# Substitutions in a minibinder against a MarR-type helix-turn-helix protein

The target was an HTH marR-type domain-containing protein, possibly a single domain of it, and the binder was a 68-residue minibinder.

Target sequence: MRSDKQGNGTQASGARFVDDYLAYLLAQASQRISAEFHQQVKAAGLSVTEWRVLASLEGSAGETIGDLAVLAITKQPTLSKVVQRMETEGLVARSGVRADRRQTRVVITTKGRHLIGALCEQAMQHQKAVLAPFGEDQAALLIDMLRRLMAEHVPLDLPLDADE

Starting design: SIESRIQRIRAILRLLQSAMSPAADQLREARENGDEEAIERIEEELSTLIRAYDKIRRILRIAERAAQ

Co-folded model of the target and the binder:
Amino acid sequence: MRSDKQGNGTQASGARFVDDYLAYLLAQASQRISAEFHQQVKAAGLSVTEWRVLASLEGSAGETIGDLAVLAITKQPTLSKVVQRMETEGLVARSGVRADRRQTRVVITTKGRHLIGALCEQAMQHQKAVLAPFGEDQAALLIDMLRRLMAEHVPLDLPLDADE
Amino acid sequence: SIESRIQRIRAILRLLQSAMSPAADQLREARENGDEEAIERIEEELSTLIRAYDKIRRILRIAERAAQ
Repeated sequence: MRSDKQGNGTQASGARFVDDYLAYLLAQASQRISAEFHQQVKAAGLSVTEWRVLASLEGSAGETIGDLAVLAITKQPTLSKVVQRMETEGLVARSGVRADRRQTRVVITTKGRHLIGALCEQAMQHQKAVLAPFGEDQAALLIDMLRRLMAEHVPLDLPLDADE
Repeated sequence: SIESRIQRIRAILRLLQSAMSPAADQLREARENGDEEAIERIEEELSTLIRAYDKIRRILRIAERAAQ
């Protein structure tokens, strides 16, 4: 079998602007990979927003509603309703009696931690499967490069909603 | 070594976080029972745990930068 033609291909990756545009590639890859896992989230009885809230609380001391809205990529009014429902379900608790939402934190319960632990394990198995075609070395390199990109581009005032 | 110190700091954070979820459970139970004294006590306990966690988390970030 002869060698691969990719060494001189003008159509391999650059036919359209977005085919080599980093932000587009990241957004599309994230959406496609996440959509595969969201079926497992629904099977666990959670909405995507509830999954993101619990995942954001994993390894955290609790988060304000404002911070959770940014982390879970949703609007504050919608998030407030979701958090209230999650409290009723026993997954989280708010840390104070004051009406000042800027200081009140959403804290994960024991039930919430057990649920998110199982889902995070499944998410890491899904990630391993997604990255398996690249082999261990390239998968580890990709993760490291993404972490370094995030570290160099601090989101001081950038929205997490991905329409940019 | 700095790596050993980082691991000890992470262990402290895990212990603090492990105390928060039971406190959150107790707070929910106290609210369901209308136990205002317990609610106030547990909310102060959670506030204390959160502040301690935040302080130690900042120490970890400094130690992690020093290790790079």

All structures and effects described here came from computational prediction, and none was measured.

The starting design laid two helices across the target's strands and neighboring loops. On helix 1, Gln17 and Met20 met the target's Gly59–Ala61 loop, while Ser21, Ala24 and Asp25 followed target Val107–Thr110. Further along, Arg28 and Arg31 hydrogen-bonded to the backbone of target Glu87 and Arg94, respectively. On helix 2, Leu46 lay against target Ser95, Ile50 and Asp54 met target Arg105, and Tyr53 reached the Gly59–Ala61 loop.

Each candidate was built from and compared with the best design so far, called the reference. Residues belong to the binder unless marked as the target's.

## 1. Candidate Q17L, P22K, E43P, I50V

For Q17L, P22K, E43P and I50V, the model expected binding to fall sharply. The candidate could not be placed reliably on the target, and the starting design remained the reference.

Gln17 had hydrogen-bonded to the backbone of target Ser60, which a leucine side chain cannot do. Valine shortened the residue resting on target Arg105. Pro22 and Glu43 had only grazed the target, but exchanging prolines within helices can alter their shape. No single cause could be isolated.

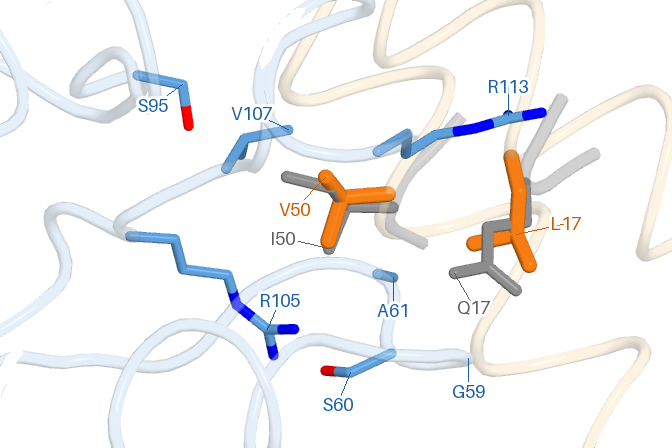
Q17L and I50V near target Gly59, Ser60, Ala61 and Arg105, with old side chains in gray, new ones in orange and target residues in blue. The close-ups each come from a single predicted structure, whose polar contacts are dashed; the description keeps to bonds found in a majority of the models.

## 2. Candidate A24H, R28E

The sequence containing A24H and R28E was predicted to bind far more loosely. It had no dependable docked position and was dropped.

Ala24 had sat against target Val107 and Thr109, where a histidine ring may not fit. Arg28 had donated a hydrogen bond to the backbone of target Glu87. Glutamate cannot replace that bond and would bring negative charge near an acidic residue. Either change might have been enough.

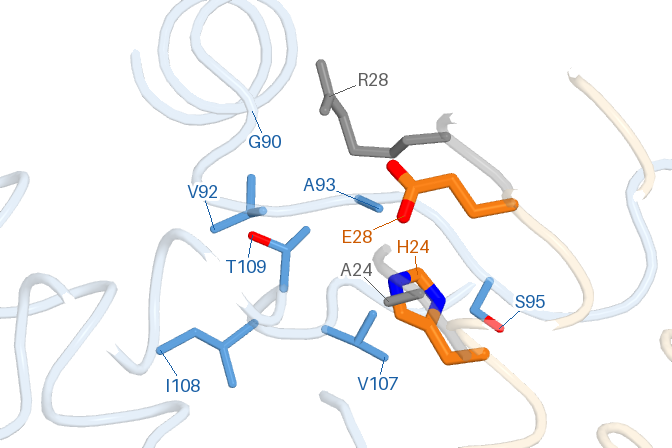
A24H and R28E with target Gly90, Ala93, Val107 and Thr109.

## 3. Candidate R28L

Set against the reference, R28L outperformed it in the prediction and became the new reference.

Leu28, on helix 1, gave up arginine's hydrogen bond to target Glu87 but rested against that residue and stayed in contact with target Gly90 and Ala93. These small residues offer a shallow surface, which a compact nonpolar side chain probably covers at less cost than a flexible, charged one. Elsewhere, Gln17 moved its hydrogen bond from the backbone of target Ser60 to that of Gly59.

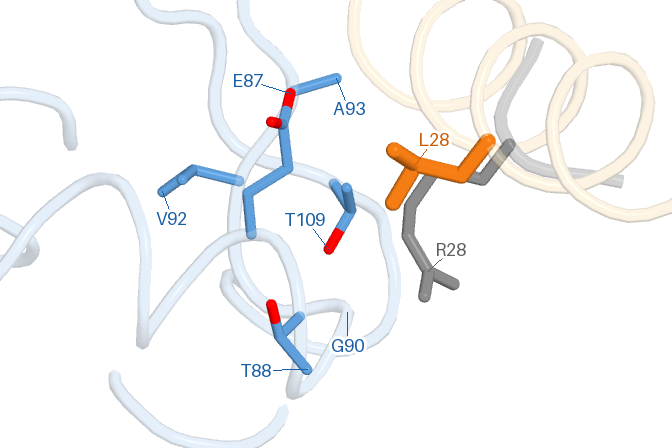
R28L with target Glu87, Gly90, Ala93 and Thr109.

## 4. Candidate D25N, E43L

For D25N and E43L, the model expected a large drop in binding, so neither was kept.

Asn25 preserved aspartate's hydrogen bonds to the backbone and side chain of target Thr110. Leu43 settled against target Ser95, which Glu43 had only brushed, and Gln17 regained its bond to target Ser60. These contacts did not explain the loss. Both substitutions removed a negative charge facing an arginine-rich site, which may have mattered.

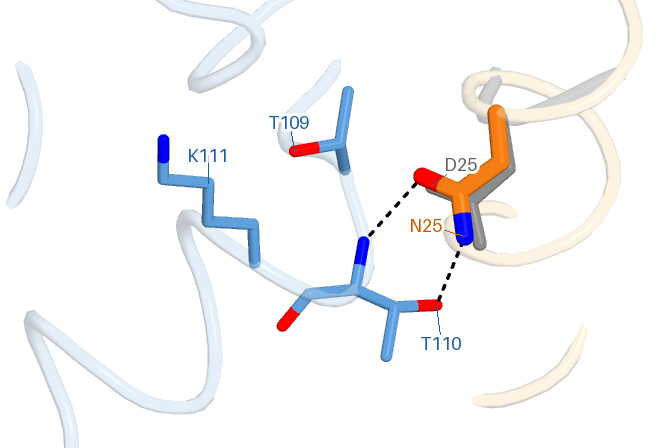
D25N beside target Thr109, Thr110 and Lys111.

## 5. Candidate L15T, M20A, I50Q, Y53F

The sequence containing L15T, M20A, I50Q and Y53F was predicted to bind much more weakly. Its placement was uncertain, and the reference stood.

Met20 and Tyr53 had both leaned on target Ala61, and Ile50 on target Arg105. The substitutions trimmed the first, removed a hydroxyl from the second and made the third polar. Leu15 had no steady target contact, but threonine is less suited to a helix and might have weakened the fold. The effects could not be separated.

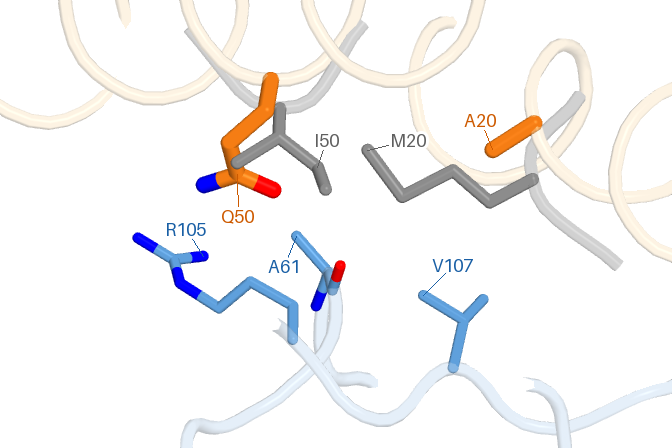
M20A and I50Q, overlaid on the earlier design's pose, with target Ala61, Arg105 and Val107.

## 6. Candidate S18T, R31K, I50H, Y53H

The substitution set S18T, R31K, I50H and Y53H was computed to outperform the reference, and all four were carried forward.

His50 kept isoleucine's contact with target Arg105 and added a hydrogen bond to it, as a neutral histidine ring can. Lys31 retained arginine's salt bridge with target Glu87 and its bond to the backbone of target Arg94. His53 still lay on target Ala61, and position 18 stayed clear of the target.

Elsewhere, Met20 reached target Val107, Ser21 bonded to target Arg113 and Leu28 met target Thr109, while Asp54 lost its salt bridge with target Arg105. Helix 1 seemed better seated, but no single substitution could be credited.

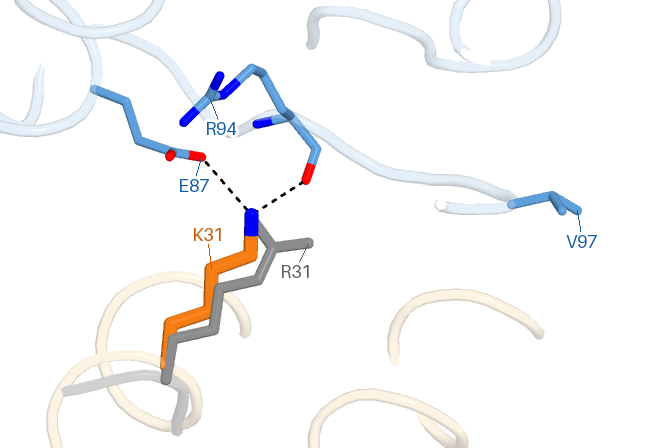
R31K with target Glu87, Arg94 and Val97.

## 7. Candidate E36Q

For E36Q, the model expected binding to hold, and the reference was unchanged.

Glu36, on helix 2, had formed a salt bridge with target Arg98, whereas neutral Gln36 made no lasting contact. Ion pairs with exposed loop residues compete with water, which may be why this one was dispensable.

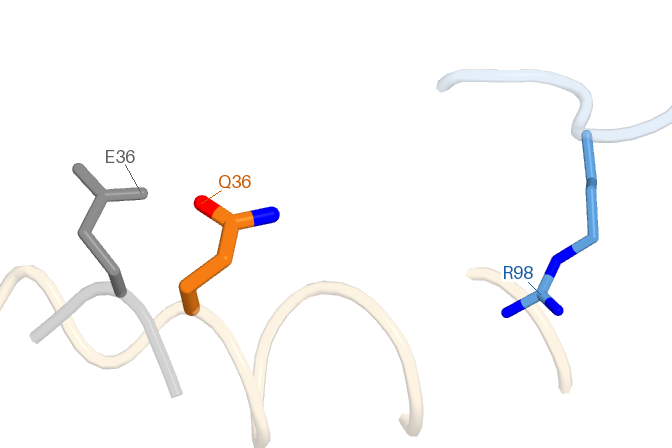
E36Q and target Arg98.

## 8. Candidate H53F

The sequence containing H53F was predicted to bind about as tightly as the reference, so His53 stayed.

Phenylalanine kept histidine's contact with target Ala61 and extended it to target Ser60. A ring lying against this loop appeared to serve equally well with or without polar atoms.

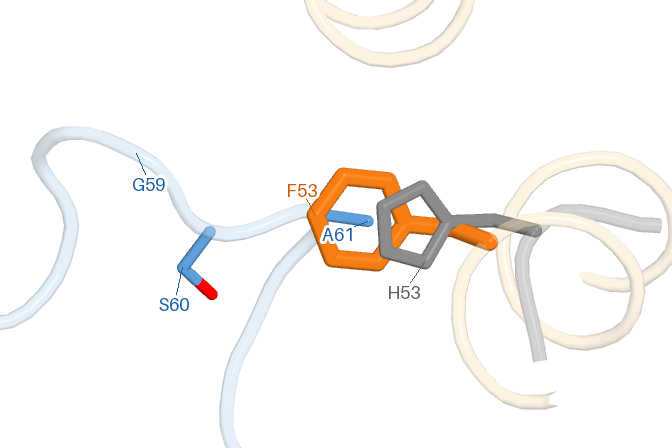
H53F against target Gly59, Ser60 and Ala61.

## 9. Candidate L28R, H50I

The pair L28R and H50I underperformed the reference in the prediction and was set aside.

Both substitutions restored starting residues. Arg28 recovered its bond to the backbone of target Glu87 but lacked leucine's contact with target Thr109. Ile50 touched target Arg105 without hydrogen-bonding to it. The salt bridge from Asp54 to target Arg105 returned, evidently without making up the difference.

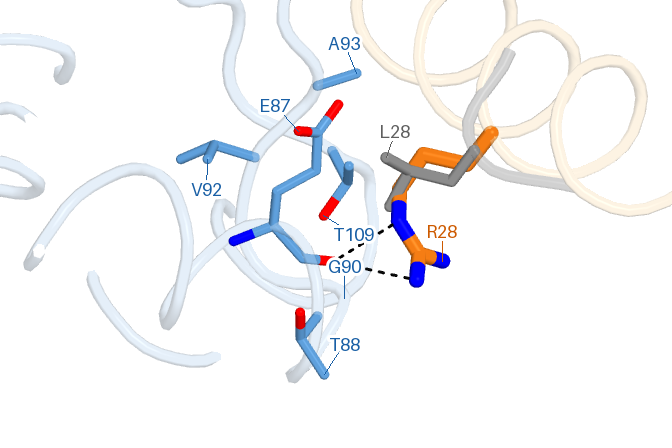
L28R with target Glu87, Gly90, Ala93 and Thr109.

## 10. Candidate R10K, M20A, E44D, D54Q

For R10K, M20A, E44D and D54Q, the model expected little change in binding, and none was adopted.

Ala20 still touched target Ala61 but no longer reached target Val107, which Leu46 now contacted. Asp44 gained a salt bridge with target Arg98, and Leu27 met target Ala93. Against this, Gln17 and Ser21 lost their bonds to target Gly59 and Arg113, and Lys31 came close to the like charge of target Arg94. Positions 10 and 54 had no steady contact before or after. Gains and losses may have canceled, and methionine was not essential in this setting.

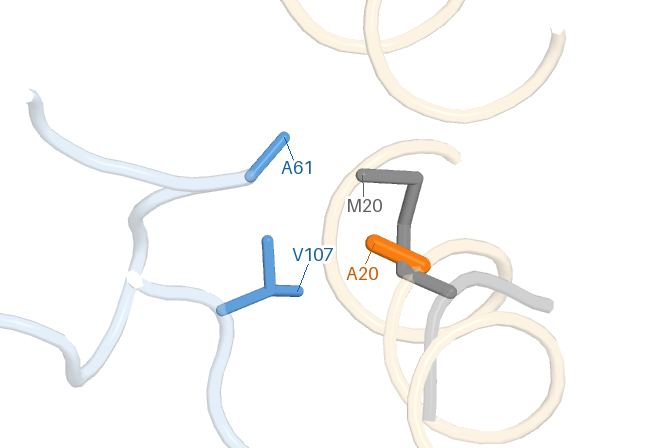
M20A with target Ala61 and Val107.

## 11. Candidate L28R

The sequence containing L28R alone was predicted to bind far more loosely. No reliable complex emerged, and Leu28 was retained.

Leucine had covered target Glu87, Gly90, Ala93 and Thr109. This isolated reversal supported the inference from candidate 3 that the patch prefers a compact nonpolar residue. Arginine had docked in the starting design and in candidate 9, both with Ile50, so the size of its penalty seemed to depend on the rest of the binder.

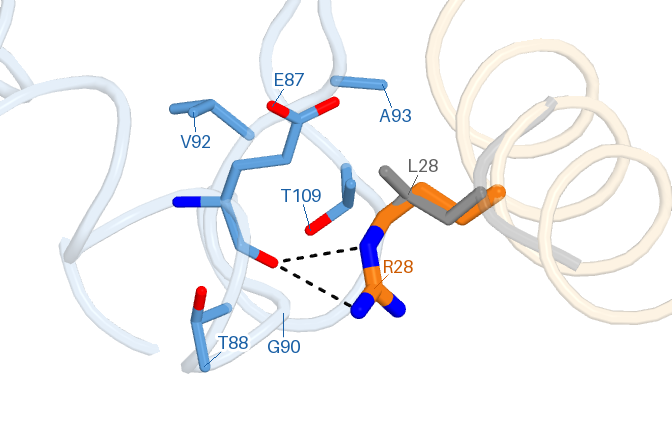
L28R with target Glu87, Gly90, Val92, Ala93 and Thr109.

## 12. Candidate R61M

Set against the reference, R61M roughly matched it in the prediction and was not taken up.

Neither arginine nor methionine at this position, late in helix 2, contacted the target consistently. The lost charge was probably too far from the binding site to matter.

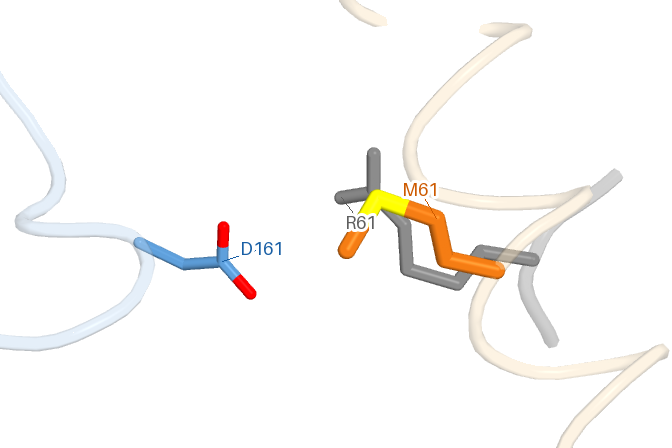
R61M shown with target Asp161.

## 13. Candidate S21K, K31R, L46V, H53F

For S21K, K31R, L46V and H53F, the model expected binding to fall steeply. The candidate lacked a trustworthy binding position and was discarded.

Ser21 had fitted against target Thr109 while bonding to target Arg113 and the backbone of target Ile108. Lysine would put bulk and positive charge beside that arginine, making it the likeliest cause, though it was not tested alone. Arg31 had previously made the same contacts as Lys31, and H53F alone had been neutral. Leu46 had only skimmed target Ser95 and Val107, although valine could have destabilized helix 2.

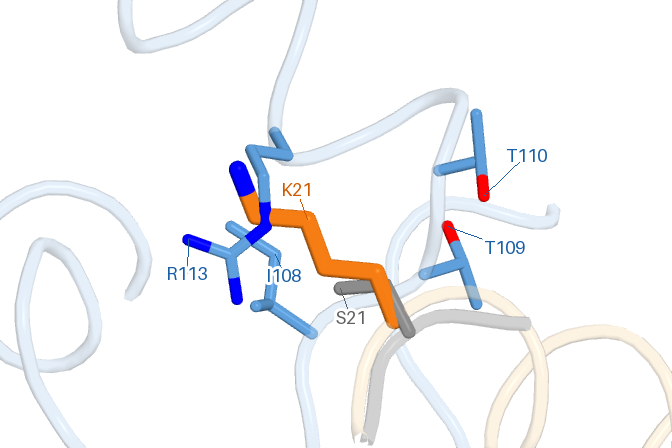
S21K, overlaid on the earlier design's pose, with target Ile108, Thr109, Thr110 and Arg113.

## 14. Candidate S21N, K31Q, E36Y, D54E

The sequence containing S21N, K31Q, E36Y and D54E was predicted to bind more loosely, leaving the reference in place.

Asn21 kept serine's hydrogen bonds and also pressed against target Thr110 and Arg113. Gln31 kept the bond to the backbone of target Arg94 but lost the salt bridge with target Glu87. Tyr36 gave up the salt bridge with target Arg98, position 54 remained out of contact, and His50 gained a bond to the backbone of target Ala61. Since the bridge from position 36 had been expendable in candidate 7, the lost charge at 31 or crowding at 21 seemed more plausible causes.

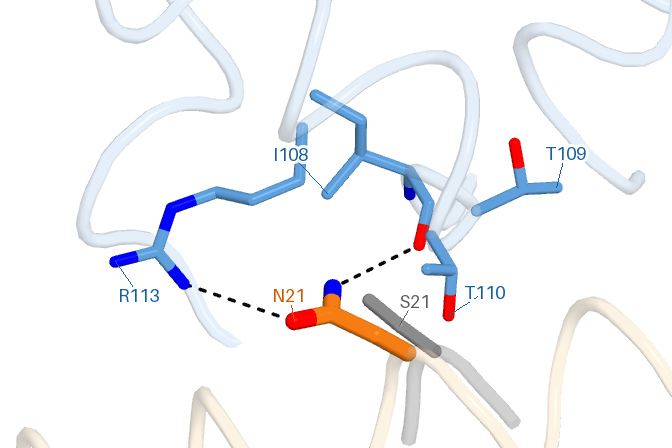
S21N with target Ile108, Thr109, Thr110 and Arg113.

## 15. Candidate A23V, S47D

The substitution set A23V and S47D was computed to outperform the reference and replaced it.

Ser47 had made no steady target contact, whereas Asp47 formed a salt bridge with target Arg105, one helical turn from His50. Glu44 also paired with target Arg98, and His50 bonded to the backbone of target Ala61. Position 23 stayed off the target with either residue. Better charge matching along helix 2 was a reasonable explanation, but an indirect effect of Val23 could not be excluded.

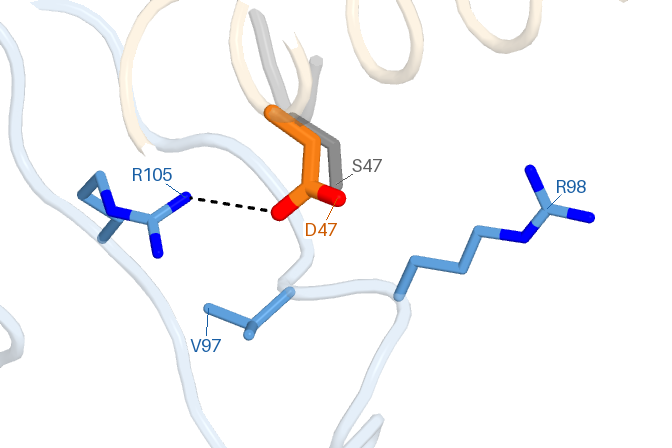
S47D with target Val97, Arg98 and Arg105.

## 16. Candidate D25Q

For D25Q, the model expected binding to fall sharply, and Asp25 was kept.

Gln25 bonded to target Thr109 and the backbone of target Thr110 and Lys111, but lost aspartate's bond to the Thr110 side chain. The bond from Ser21 to target Arg113 also disappeared, as did the salt bridges from Glu44 and Asp47, suggesting that the longer residue shifted the binder. Target Thr110 lies at the start of a helix, where exposed backbone NH groups favor a negative partner. A need for that charge would also fit candidate 4, in which Asn25 kept the bonds yet the design fared poorly.

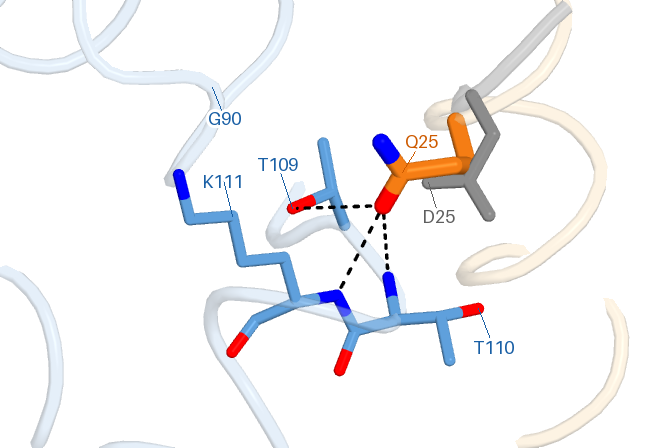
D25Q with target Thr109, Thr110 and Lys111.

## The final design

Candidate 15 was the best overall, with a confidently modeled interface and far better predicted binding than the start. It carried S18T, A23V, R28L, R31K, S47D, I50H and Y53H.

Final sequence: SIESRIQRIRAILRLLQTAMSPVADQLLEAKENGDEEAIERIEEELDTLHRAHDKIRRILRIAERAAQ

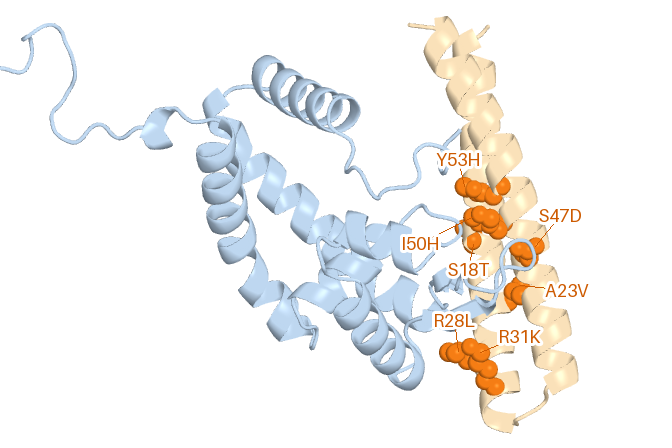
The final complex, with the target in pale blue, the binder in pale orange and side chains that differ from the start as orange spheres.

## What the predictions favor for this target

On helix 1, the clearest preferences were for nonpolar leucine at position 28, over target Gly90 and Ala93, and short, acidic aspartate at 25, against target Thr110. Comparisons involving several substitutions also pointed to a small polar residue at 21, alanine at 24 and a positive charge at 31 to pair with target Glu87. Gln17 supplied a hydrogen bond to the target's Gly59 loop.

On helix 2, the favored design met target Arg105 with an acid at 47 and a hydrogen-bonding histidine at 50. Either histidine or phenylalanine served at 53, against target Ala61. The charges at 36 and 61 were dispensable.

The predictions argued against arginine at 28 and glutamine at 25. Less certainly, they disfavored other changes that neutralize 25 or 31, bulk at 21 or 24, glutamate at 28 and a new proline within helix 2.